# Designing a minibinder against a PemK-like toxin

A phenylalanine projects from a strand of the PemK-like plasmid maintenance toxin of Alphaproteobacteria. The binding site around it includes a largely nonpolar helix face and a loop bearing leucine and arginine.

Target sequence: MTTKGNKLLKAGNVVDFPYLWKWQAELGEVDGRKDRPICVLFAALNLRDGLTHLALIAISSEPPRHGQQAIEIPETECRRARLADWKQGWVTISEYNYDIAEKSCCFDTNQEPIGRFGKRFMQRLATAAAPLFRQGGAKVDRR

Starting 65-residue minibinder: MKKYSELSKEEKEQVERWAKKAEAKGKFYKKYKDLTDEEFRNLLAQYVEGGYGDASLEIAEAILA

Structure prediction before any mutation:
């Protein structure tokens, strides 16, 4: 059996996580200041190491700053992700937190997902994020 | 863990397109060329989760590079 976190950490899920912004990491911070909603963009078991590799992207109620690129969340997706109280929301796609599910100390394994984005929106996020991730400099390593 | 044999016909076709594309590119395939065809297809099957098409492979390449 895999860890309890596998159901929580599926691609598309919206969960609480102490996300560390790239600008915070550049200032020398090593922990996120508070839990915030994040989206699990990628979660896959790597057969070579037996571990689940994660790419986690931030959700914010404020427009992008600090050179960030973000996609505004459609109202229908806010409802789907149980963010209905949000008048506006953005998913930052120019950076991500990288972690290993089985070794992470940052997840509350008893947490239930806040919600989940739909497949079409997730494909839009992934398509936009992929070239930015490939450029380098997007990863904030949380291991 | 989702294996290639457990995929739908449509999902298998996507994995086969990725395998062909990875071979043509060389970089990602070279990292995994010591895998058997079965092992490589089982690896690619892991990336079908989420259903992002080609972006899934691109993200995997970036994260695991």

All complexes here are modeled, and all binding outcomes are predicted rather than measured. Each round alters the reference, the best design so far.

Initially, the binder's Y47, I59, A60 and I63 surround that phenylalanine, target F42. Binder Y52 hydrogen-bonds to the backbone of target L41, while binder D34 pairs with target R48.

## Round 1: E61W

From what the model says, E61W likely has little effect on binding. The glutamate in binder helix 4 forms a salt bridge with target R134, whereas tryptophan finds no lasting partner. That ion pair appears dispensable, and the reference stands.

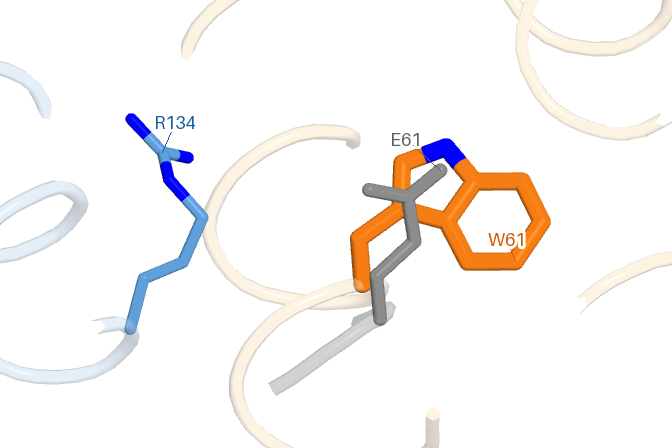
E61W near target R134, with the old side chain gray, the new one orange and target residues blue. Only one of the repeated predictions is pictured each time, with dashes for its possible hydrogen bonds; the description keeps to bonds found in a majority of the models.

## Round 2: N42M

For N42M, the model expects binding to fall. The asparagine in binder helix 3 has no stable target contact, and the variant cannot be placed reliably, so contacts do not explain the loss. The replacement is dropped.

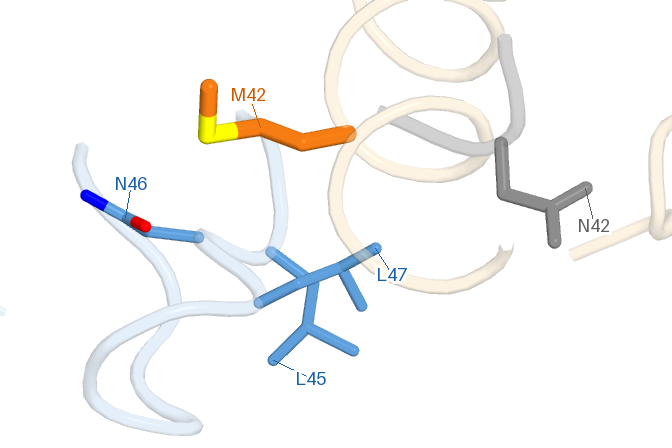
N42M overlaid on the earlier pose, beside target L45, N46 and L47.

## Round 3: N42D and L43Q

It seems from the model that N42D and L43Q together are highly favorable to binding. Binder L43 simply rests against target L47. Glutamine keeps that contact, adds target N46, and hydrogen-bonds to the backbone of target L45 and L47. Binder D42 only grazes L47.

An amide can satisfy exposed backbone groups as leucine cannot, which plausibly explains the gain, although the two replacements are not separated. Both enter the reference.

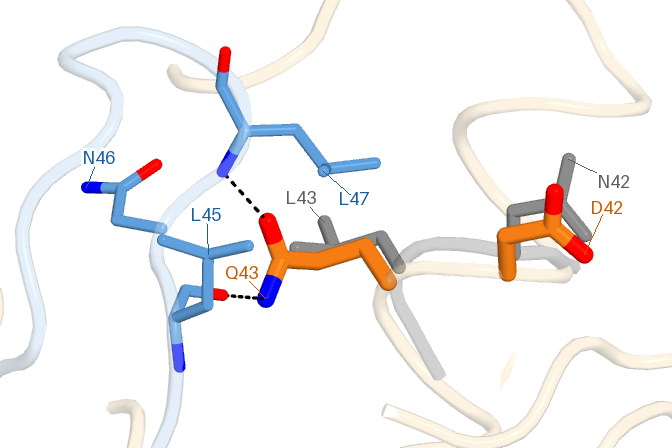
N42D and L43Q beside target L45, N46 and L47.

## Round 4: Q43S

Q43S likely disfavors complex formation, according to the model. Serine loses both backbone hydrogen bonds and scarcely reaches target L47. Polarity apparently needs sufficient length to be useful here, and Q43 stays.

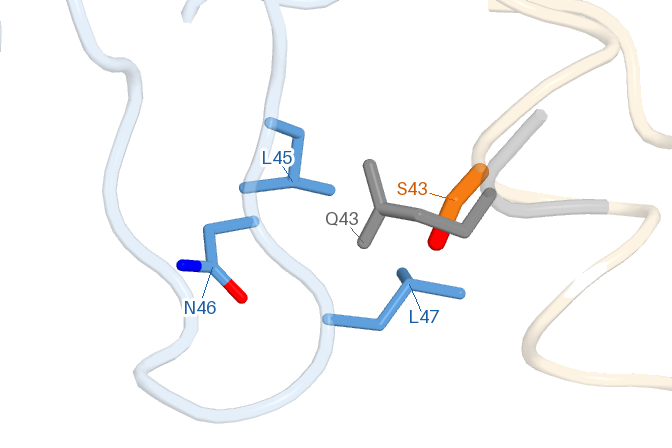
Q43S beside target L45, N46 and L47.

## Round 5: A65Y

A65Y, compared with the reference, is predicted to roughly preserve affinity. Neither side chain engages the target steadily from the binder's C-terminus, so the ring has little to contribute and is not kept.

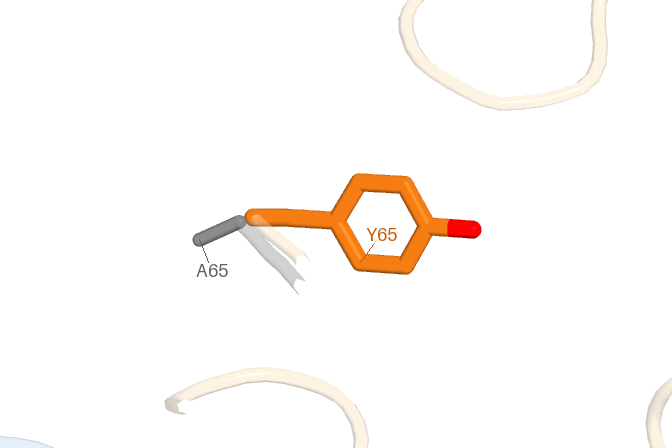
A65Y, with no target residue near enough to draw.

## Round 6: A55G and A60G

Relative to the reference, A55G with A60G makes the modeled interaction much weaker. These helix 4 alanines sit against target A126 and F42, respectively, which the glycines hardly reach. The binder shifts, its Y52 leaves target A126, and its I63 loses a backbone hydrogen bond to target K139.

Glycine both removes a methyl group and tends to destabilize helices, and either effect could matter. The alanines remain.

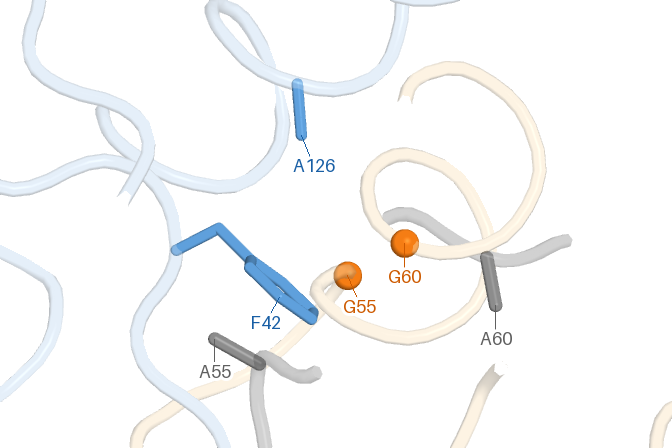
A55G and A60G near target A126 and F42, with the old binder overlaid on the new pose.

## Round 7: G50M

From what the model says, G50M likely enhances binding. The glycine in helix 3 only brushes target A11, but methionine lies against both A11 and F42. Binder L35 also gains contact with target R48. The flexible, nonpolar side chain probably fills unused space beside the phenylalanine, and it joins the reference.

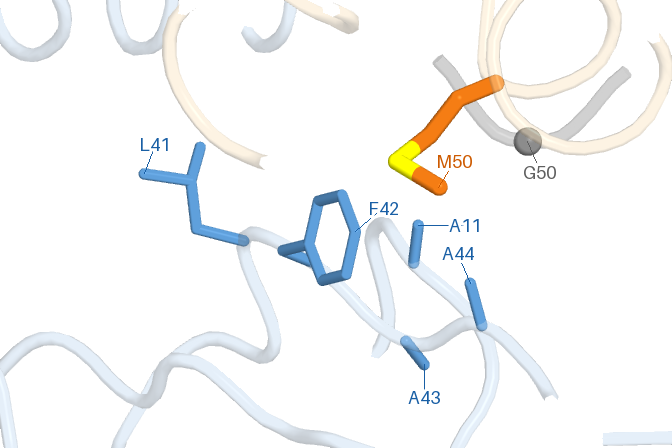
G50M beside target A11 and the strand from L41 to A44.

## Round 8: Q43N

For Q43N, the model expects binding to fall. Asparagine retains the hydrogen bond to the backbone of target L47 but loses that to L45, and binder M50 slips off target A11. An amide one methylene shorter seems unable to bridge both sites, so glutamine stays.

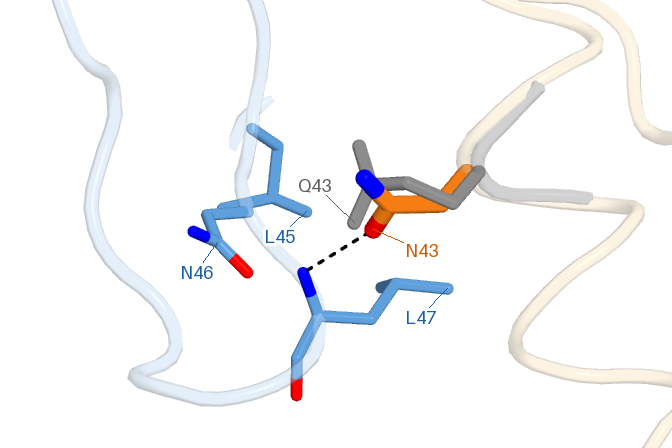
Q43N beside target L45, N46 and L47.

## Round 9: Q43L and A62F

In the model, Q43L with A62F seems highly unfavorable to binding. Leucine forfeits both backbone hydrogen bonds and merely skims target L45 and L47. In helix 4, phenylalanine keeps alanine's contact with target F133 and adds R134, but binder I59 loses F133.

The missing hydrogen bonds fit rounds 4 and 8, though the bulky ring may share responsibility. Neither replacement is retained.

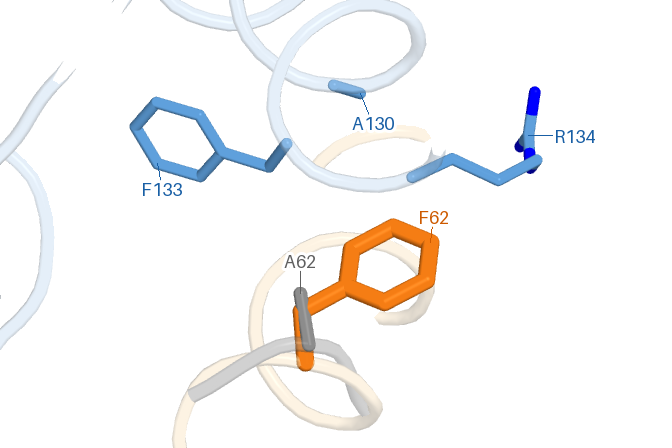
A62F beside target A130, F133 and R134.

## Round 10: M50G and G53L

M50G with G53L is predicted to strongly disfavor complex formation. Removing methionine gives up its packing against target A11 and F42, and binder Q46 loses a hydrogen bond to the backbone of target L45. In the binder's loop, G53 lightly touches target Q123, while leucine makes no steady contact.

The lost packing probably matters, and leucine may also strain the loop. The reference is unchanged.

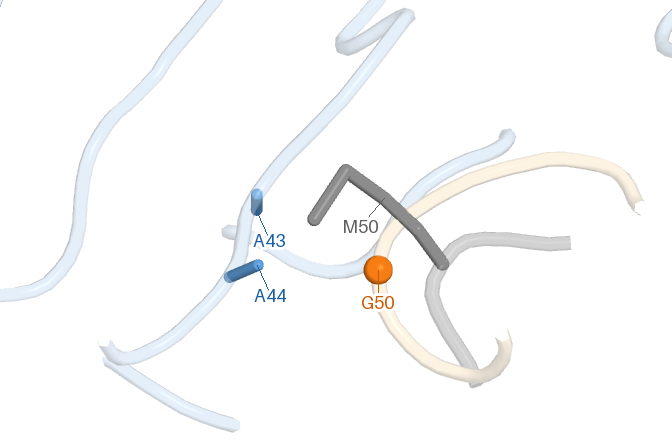
M50G near target A43 and A44, with the old binder overlaid on the new pose.

## Round 11: K31W and A60W

K31W with A60W is predicted to reduce affinity. The backbone hydrogen bond from binder K31, in helix 2, to target R48 disappears, although binder K30 supplies one instead. W60 meets target F42 as alanine does. The contacts give no clear cause for the decline, and both replacements are dropped.

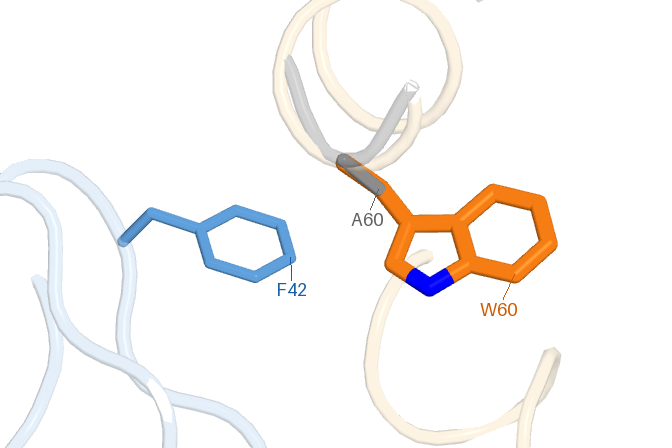
A60W beside target F42.

## Round 12: A62K

Relative to the reference, A62K makes the computed interaction neither clearly stronger nor weaker. Lysine maintains contact with target F133, presumably through its hydrocarbon stem, while contacts elsewhere are both gained and lost. The position tolerates this longer residue, but alanine stays.

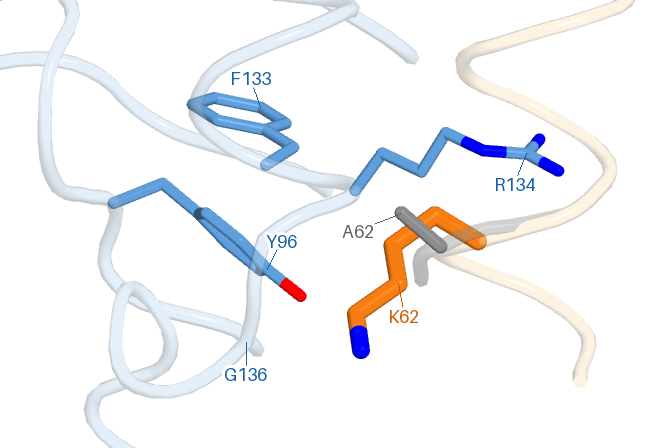
A62K near target Y96, F133 and R134.

## Round 13: E39D

From what the model says, E39D likely has little effect on binding. Either acid in helix 3 only grazes target L47, so shortening the side chain sacrifices little. The reference keeps E39.

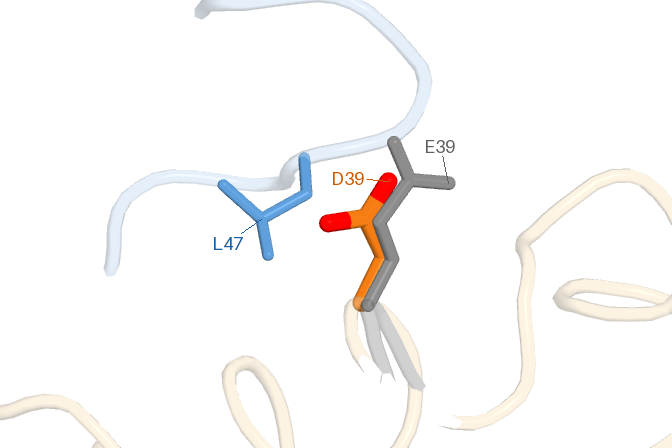
E39D near target L47.

## Round 14: A55F and I63D

For A55F with I63D, the model expects binding to fall. Binder F55 extends alanine's contact with target A126 to T127 and A130. Aspartate forms a salt bridge with target K139 but abandons isoleucine's packing against target F42, A55 and Y96. An ion pair may be poor compensation for that nonpolar cluster, though this round alone cannot assign the loss. Neither replacement is kept.

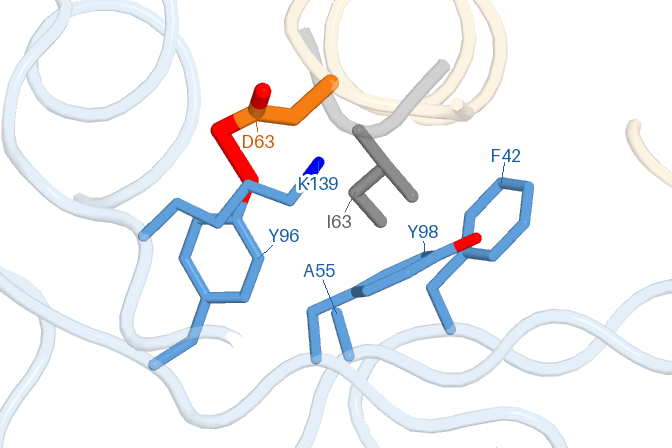
I63D among target F42, A55, Y96, Y98 and K139.

## Round 15: A60Y and I63F

It seems from the model that A60Y with I63F is highly unfavorable to binding. Tyrosine keeps contact with target F42 and adds a hydrogen bond to N46. Phenylalanine adds target H53 and Y98 to isoleucine's partners. However, binder E58 loses its salt bridge with target R134, and binder L64 leaves target H53.

Two rings may crowd helix 4 against the target despite the added contacts. The reference stands.

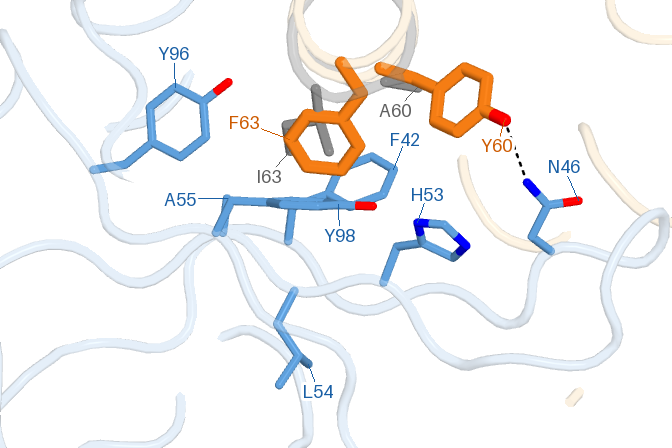
A60Y and I63F near target F42, N46, H53, Y96 and Y98.

## Round 16: A55F

A55F alone likely leaves modeled complex formation about unaffected. The ring again reaches beyond target A126 to T127 and A130, while binder E58 loses A130. It is not adopted, but its neutrality points to I63D as the likely liability in round 14.

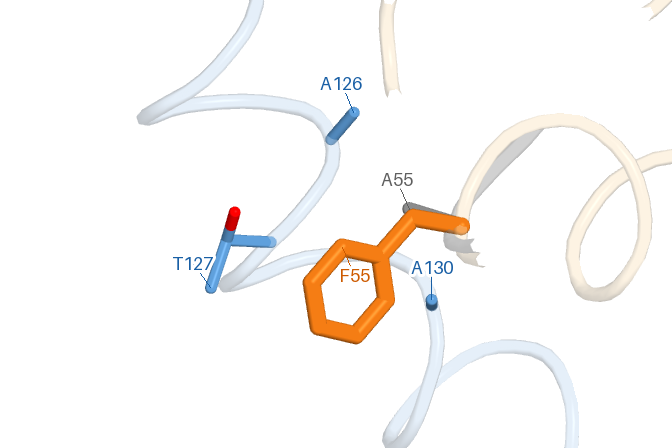
A55F beside target A126, T127 and A130.

## What the target wants from a binder

The best design carries N42D, L43Q and G50M, and its predicted binding ranks far above that of the start.

Final sequence: MKKYSELSKEEKEQVERWAKKAEAKGKFYKKYKDLTDEEFRDQLAQYVEMGYGDASLEIAEAILA

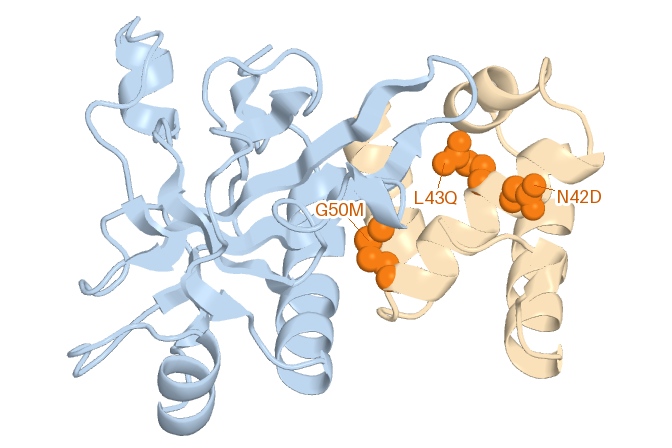
The final complex, with the target pale blue, the binder pale orange and the side chains changed by N42D, L43Q and G50M as orange spheres.

The predictions favor glutamine at binder position 43, long enough to hydrogen-bond to the backbone of both target L45 and L47. Serine and asparagine fare worse, and the contribution of the accompanying D42 is unresolved.

Around target F42, they favor close nonpolar packing from binder methionine at 50, alanine at 60 and isoleucine at 63. Binder Y47, Y52 and I59 also carry the modeled interface, although no round varies them.

The predictions discourage methionine at binder position 42, aspartate at 63, paired glycines in helix 4, and the combinations that put a large aromatic at 60. The single replacements at 39, 55, 61, 62 and 65 offer no clear advantage. A side chain's fit appears to matter more than how many target residues it touches.